Designing a minibinder against an acylphosphatase

An arginine lying just beyond a short, glycine-rich loop is the landmark of this site on an acylphosphatase from Planctomycetaceae. The binder is a helical protein of 84 residues. Every structure and outcome here is predicted by a model, and none has been tested in the laboratory.

Target sequence: MSSDPANSDTGAKRVIFHGRVQGVGFRATTQSIASRFAVTGYVRNQADGTVELIAAGSCSEIDRFLSSIRDRFSANLTNVEEGNVTPAESFEQFEIRR

Starting binder: DPEVEADLAVIREAARALERGEMSEREFVRTYMRTRRRIRRRARRAGGNGERLLEIDDAAEDAFDRVDAEFLDRLPDIFRELAQ

In silico complex, binder last:
Amino acid sequence: MSSDPANSDTGAKRVIFHGRVQGVGFRATTQSIASRFAVTGYVRNQADGTVELIAAGSCSEIDRFLSSIRDRFSANLTNVEEGNVTPAESFEQFEIRR
Amino acid sequence: DPEVEADLAVIREAARALERGEMSEREFVRTYMRTRRRIRRRARRAGGNGERLLEIDDAAEDAFDRVDAEFLDRLPDIFRELAQ
Repeated sequence: MSSDPANSDTGAKRVIFHGRVQGVGFRATTQSIASRFAVTGYVRNQADGTVELIAAGSCSEIDRFLSSIRDRFSANLTNVEEGNVTPAESFEQFEIRR
Repeated sequence: DPEVEADLAVIREAARALERGEMSEREFVRTYMRTRRRIRRRARRAGGNGERLLEIDDAAEDAFDRVDAEFLDRLPDIFRELAQ
């Protein structure tokens, strides 16, 4: 369990959401949730039926953001894959991508 | 594709009606689900694959960009209730 004041390292995570995640307002809800946290990045649908998310910010903000998404969609999700990444671009906001 | 565009217009108009208070949240989600099912069924009968279905869903989900945050908070529950 990490503590926000002690672990304010910045970074990024790539997350793949599996389940009933397309066609249920997942991207719009996620963007709305993101506005409550100091995170940037994007969320987009993938052709295989999953949703890809990149979140950049402090580790604690990213974890809180992802926890909020998991809570909101708990009945929809069957699996969530997370991994640390170094994205090739910087982000100025959290956006929906196509 | 005029049939896809017509159905997307149905979804866009429902979002406007919701915004104006002329349609409830549940009515909007029901309309969205029925229209999306219709588009996807038609696309599958025409031989459409996952990429085509993704394009349709991307365009349809634009309707959620304009709804308020309070509705978005309730949205997963409404979808779950109506899917039963």

Each variant is made from the baseline, the best design so far, and compared with it. All mutations are in the binder.

1. Problem: What does L75->D + P76->A do in helix 4? Solution: The variant scores far below the baseline. Originally, binder P76 rests on target R72 and F73, while binder L75 grazes target V24, G25 and T29. Afterwards, the binder cannot be placed with confidence. A charge in a partly buried spot or the missing proline ring could be responsible.

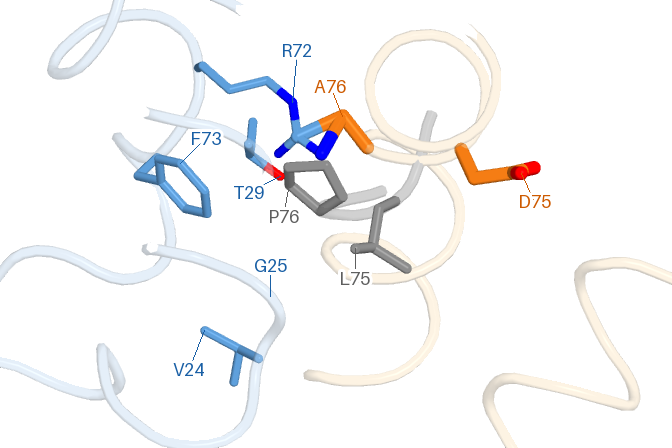
L75->D + P76->A near target V24, R72 and F73, with old side chains gray, new ones orange and target residues blue. Here and below, any dashes link polar atoms that lie close in one sampled model; the text follows the consensus of the predictions, so the two can differ.

2. Problem: How does E61->P fare in helix 3? Solution: Computed binding goes down sharply. Binder E61 forms a salt bridge with target R27 and a hydrogen bond to the backbone of target G23; with proline, no reliable pose emerges. Proline can make neither interaction and may also distort the helix.

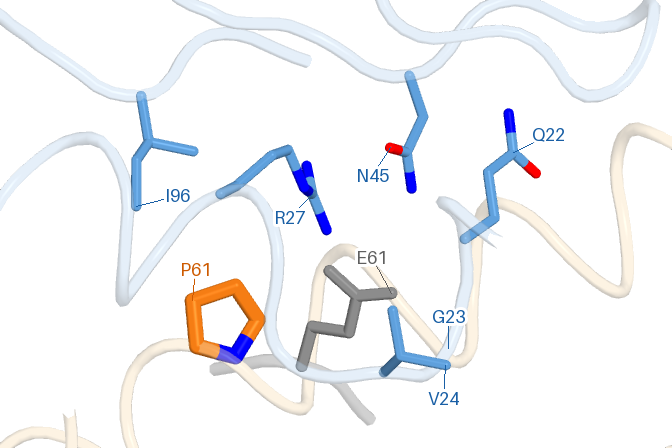
E61->P, shown with target G23, R27 and N45.

3. Problem: What follows from D58->N, also in helix 3? Solution: It scores above the baseline and takes its place. The salt bridge to target R27 becomes a hydrogen bond, while the hydrogen bond to target N45 and the packing against target R98 remain. Binder E61 gains its own hydrogen bond to N45. Perhaps removing a neighboring negative charge lets that glutamate settle better.

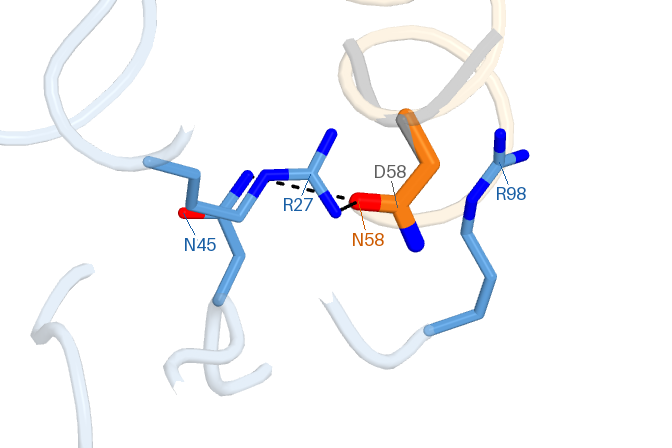
D58->N among target R27, N45 and R98.

4. Problem: What happens with R36->Q in helix 2? Solution: Computed binding goes down. The binder's arginine lies against target G23, which glutamine hardly reaches. Binder Y32 also loses its packing on that glycine, although binder L72 gains contact with target S32. Glycine leaves its backbone exposed, and a larger side chain probably covers it better.

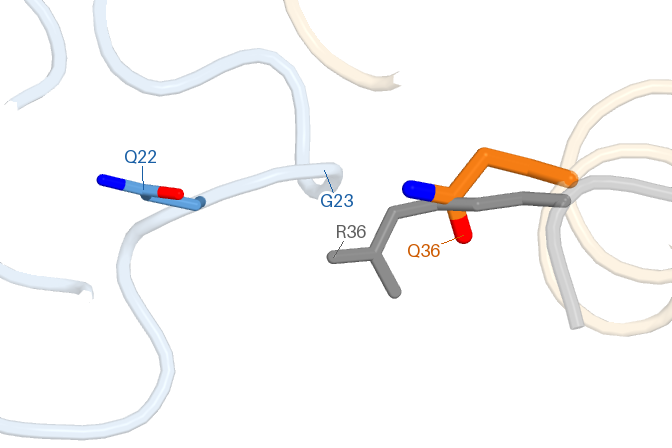
Binder R36->Q beside target Q22 and G23.

5. Problem: Where does P76->A + R80->H land? Solution: It scores far below the baseline. Histidine keeps the arginine's contact with target A75, but alanine only brushes target T29 and R72, whereas proline sits against target R72 and F73. Binder D73 loses its salt bridge to target R36, and binder F79 leaves target G23. The alanine is the likelier cause, though it is not tested alone.

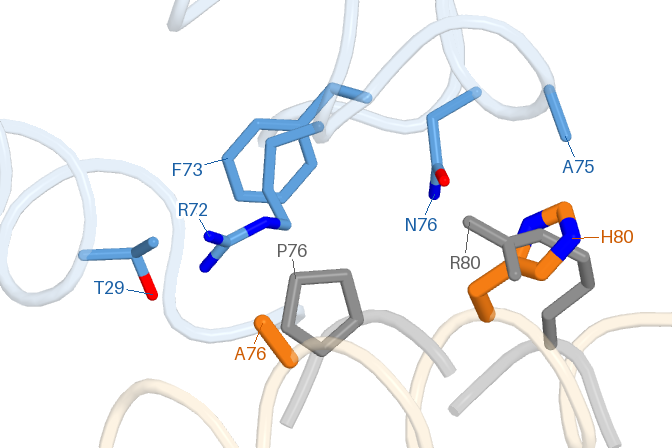
P76->A + R80->H, with target R72, F73 and A75.

6. Problem: And V4->I + P76->S? Solution: Computed binding goes down steeply. Binder position 4 has no lasting target contact before or after. Serine hydrogen-bonds to target R72 but gives up the packing on target F73, and binder D73 and F79 lose the same contacts as in variant 5. One polar bond seems a poor substitute for the ring's fit.

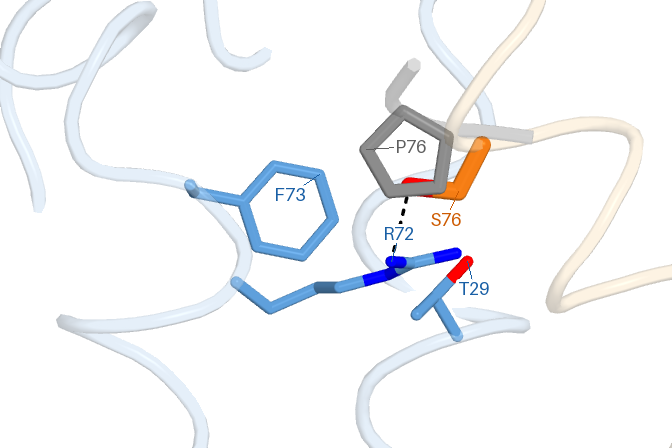
P76->S next to target T29, R72 and F73.

7. Problem: What is the effect of L75->Y? Solution: The variant scores far below the baseline. Where leucine makes only light contact, tyrosine presses on target V24 and hydrogen-bonds to its backbone. Binder Y32 gains a hydrogen bond to the backbone of target G23, while binder F79 loses contact with that glycine. These contacts do not explain so large a drop; the bulky ring may crowd the binder's own helices.

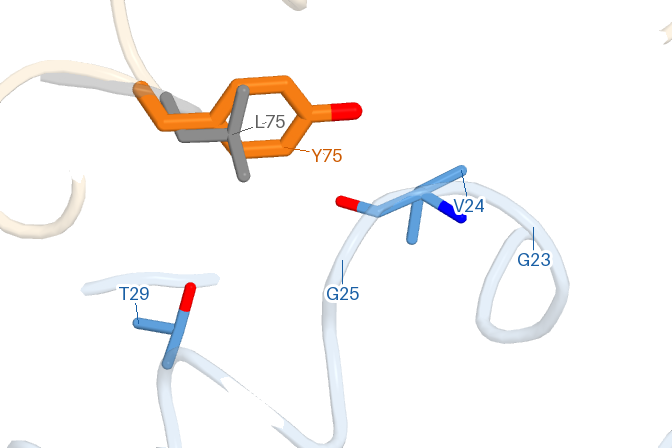
L75->Y alongside target G23, V24, G25 and T29.

8. Problem: How does L54->E + E61->D compare? Solution: It scores below the baseline. Binder E54 keeps the packing on target N45, Q46 and A47 and adds a hydrogen bond to the A47 backbone. Binder D61 retains the salt bridge to target R27 but loses the hydrogen bonds to target G23 and N45. Aspartate appears too short to reach all these partners, although either mutation could contribute to the decline.

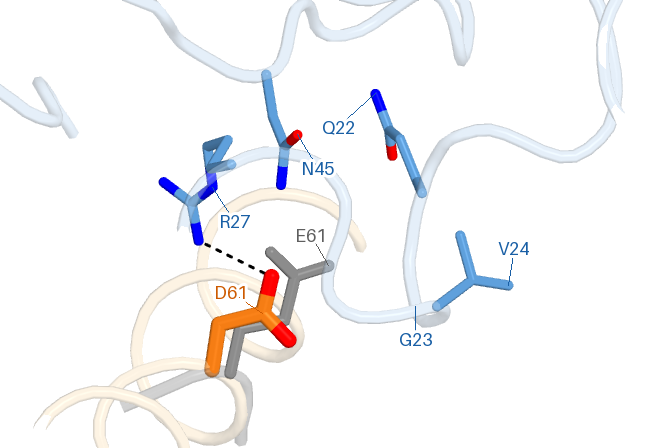
E61->D facing target G23, R27 and N45.

9. Problem: What about L54->A on its own? Solution: Computed binding is essentially unchanged, and the baseline stays. Leucine's packing gives way to glancing contacts with target Q22, N45, Q46 and A47. Binder E61 loses its bond to target N45, and binder F79 its contact with target G23. New hydrogen bonds may compensate, from binder R36 to the backbone of target Q22 and from the backbone of binder D73 to target R72.

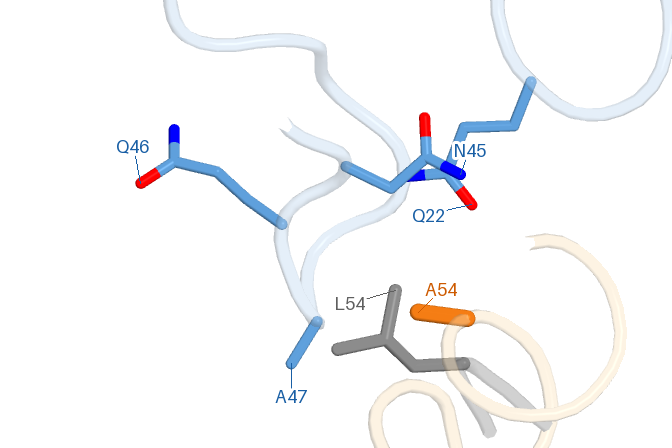
L54->A near target Q22, N45, Q46 and A47.

10. Problem: What does G50->P + F79->M bring? Solution: Computed binding goes up, and both mutations enter the baseline. Binder position 50 skims target A47 before and after. Methionine keeps phenylalanine's packing on target V24 but not on target G23, whose backbone gains a hydrogen bond from binder Y32. Flexible methionine may suit the loop, or proline may steady the start of helix 3; their effects cannot be separated.

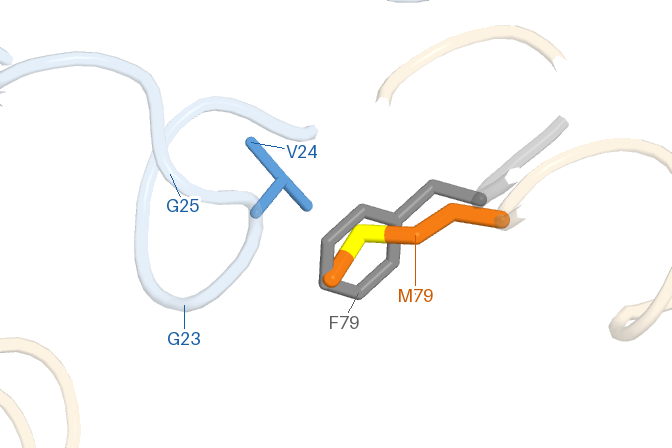
F79->M beside target G23, V24 and G25.

11. Problem: How does the design respond to L54->D? Solution: It scores far below the baseline. Leucine's packing on target N45, Q46 and A47 dwindles to faint contacts with target Q22, N45 and Q46, and binder E61 loses its bond to N45. Alanine suffers similar losses without penalty, so the likely problem is a negative charge held close to this surface.

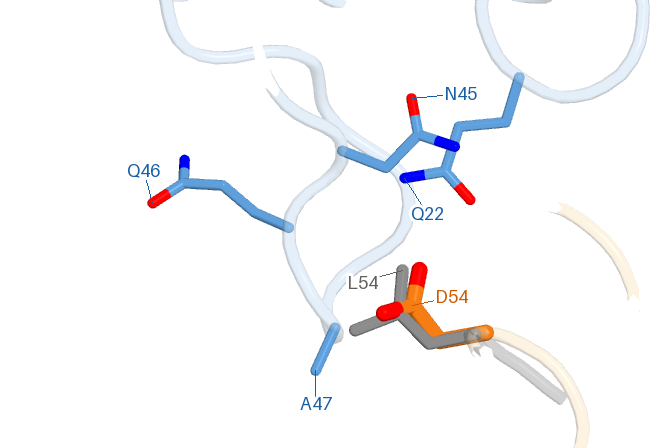
L54->D, with target Q22, N45, Q46 and A47.

12. Problem: What comes of Y32->N + P76->V? Solution: Computed binding goes down a long way. Asparagine loses tyrosine's hydrogen bond and packing at target G23, and valine reaches target R72 but not F73. Binder D62 and D65 gain salt bridges to target R27, but binder D73 loses its bridge to target R36, and binder R80 approaches the like charge of target R72. Either mutation might unsettle the interface.

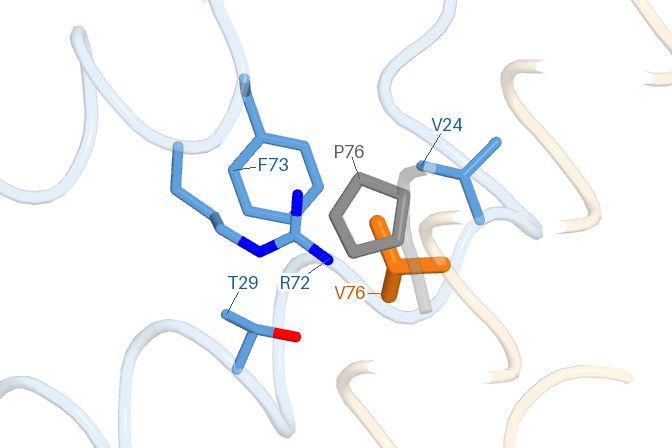
P76->V near target V24, T29, R72 and F73.

13. Problem: Where does L72->M in helix 4 leave the design? Solution: The variant scores far below the baseline. Leucine and methionine both lie against target A28 and T29, so the contacts offer no explanation. Leucine's branched, less flexible shape may simply fit better.

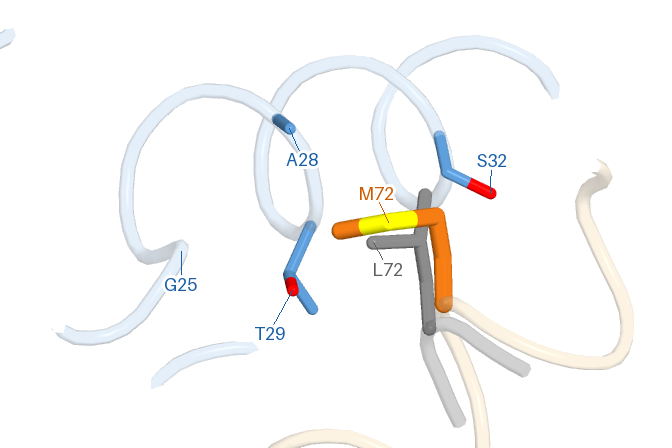
Binder L72->M, shown with target G25, A28, T29 and S32.

14. Problem: What happens with D57->N + D73->E? Solution: This pair scores above the baseline and is carried forward. Binder D57 only grazes target Q22 and R27, whereas asparagine, whose amide can donate as well as accept, hydrogen-bonds to Q22. Binder position 73 trades its salt bridge with target R36 for packing against target R72, plausibly through its longer reach. The gain could come from either mutation.

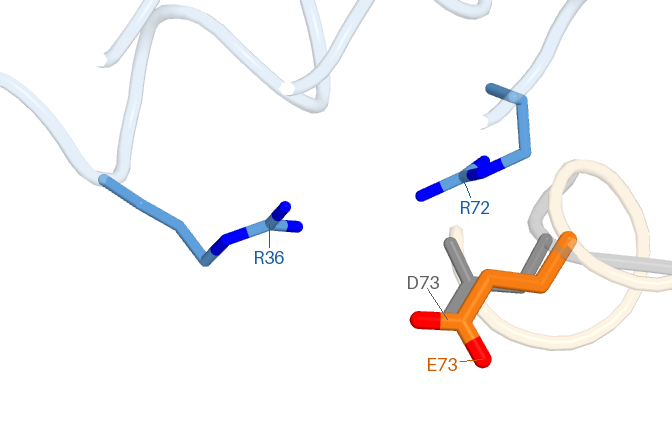
D73->E with target R36 and R72.

15. Problem: How does R36->Y + I56->L + D65->L + F71->L fare? Solution: Computed binding goes up, making this the baseline. Tyrosine covers target G23 as arginine does, and its flat ring may suit the exposed backbone. Binder position 65 keeps a light touch on target I96 and adds others on target A28 and Q31. Binder positions 56 and 71 have no persistent target contact, so any effect there is probably indirect. No single mutation can take the credit.

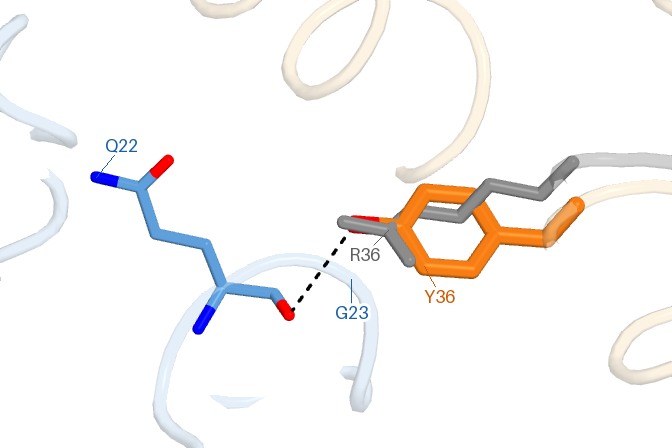
Binder R36->Y beside target Q22 and G23.

16. Problem: What does E61->V do? Solution: It scores far below the baseline. Glutamate links target G23, R27 and N45, and with valine the model finds no convincing placement. Together with the proline and aspartate variants, this suggests that the position needs both charge and reach.

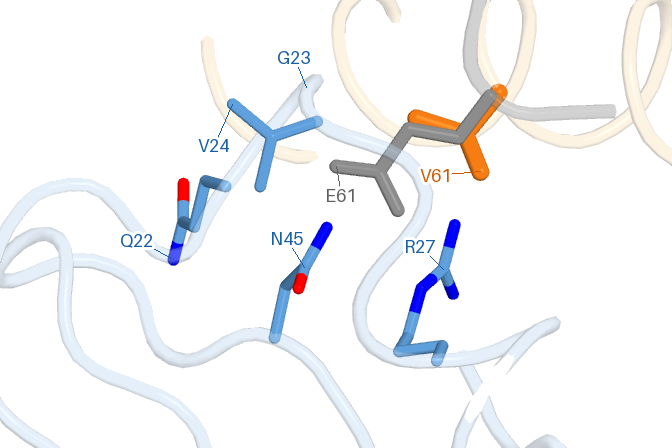
E61->V facing target G23, R27 and N45.

The best design is variant 15, which scores far above the start and has a confidently predicted interface. It carries R36->Y + G50->P + I56->L + D57->N + D58->N + D65->L + F71->L + D73->E + F79->M.

Final binder: DPEVEADLAVIREAARALERGEMSEREFVRTYMRTYRRIRRRARRAGGNPERLLELNNAAEDAFLRVDAELLERLPDIMRELAQ

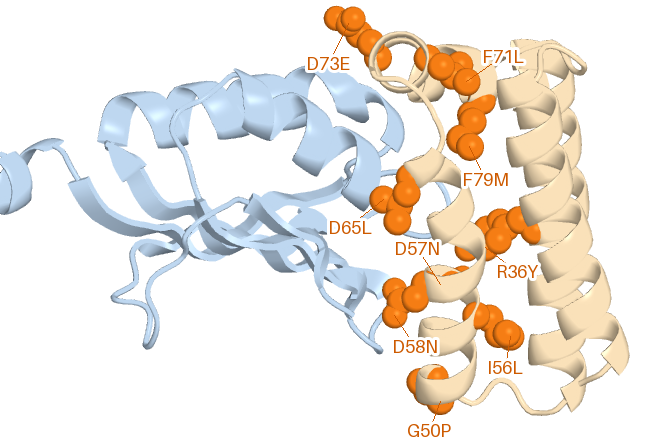
The whole final complex, with the target pale blue, the binder pale orange and side chains that differ from the start as orange spheres.

What, then, does this target want? At the polar center, the predictions favor a glutamate at binder position 61, long enough to join target R27, N45 and the G23 backbone. Beside it, they prefer asparagine to aspartate at binder position 58. Binder N57, introduced as part of a pair, adds a hydrogen bond to target Q22.

Around that center, the predictions favor close-fitting aromatic and nonpolar side chains. Binder Y32 and Y36 cover target G23, binder F64 and M79 meet target V24, and binder L72 rests on target A28. Binder P76 fits against target R72 and F73, flanked by binder E73, which forms a salt bridge with that arginine in the final model, and binder R80 on target A75. Most of these residues are never tested alone, so their individual worth is uncertain.

The predictions argue against replacing binder E61, and against aspartate at binder position 54, glutamine at 36, methionine at 72 and tyrosine at 75. Every variant that replaces binder P76 also does far worse, though always with a second mutation present. Extra hydrogen bonds or salt bridges do not by themselves raise computed binding; the favored designs keep the central glutamate's interactions along with the packing around it.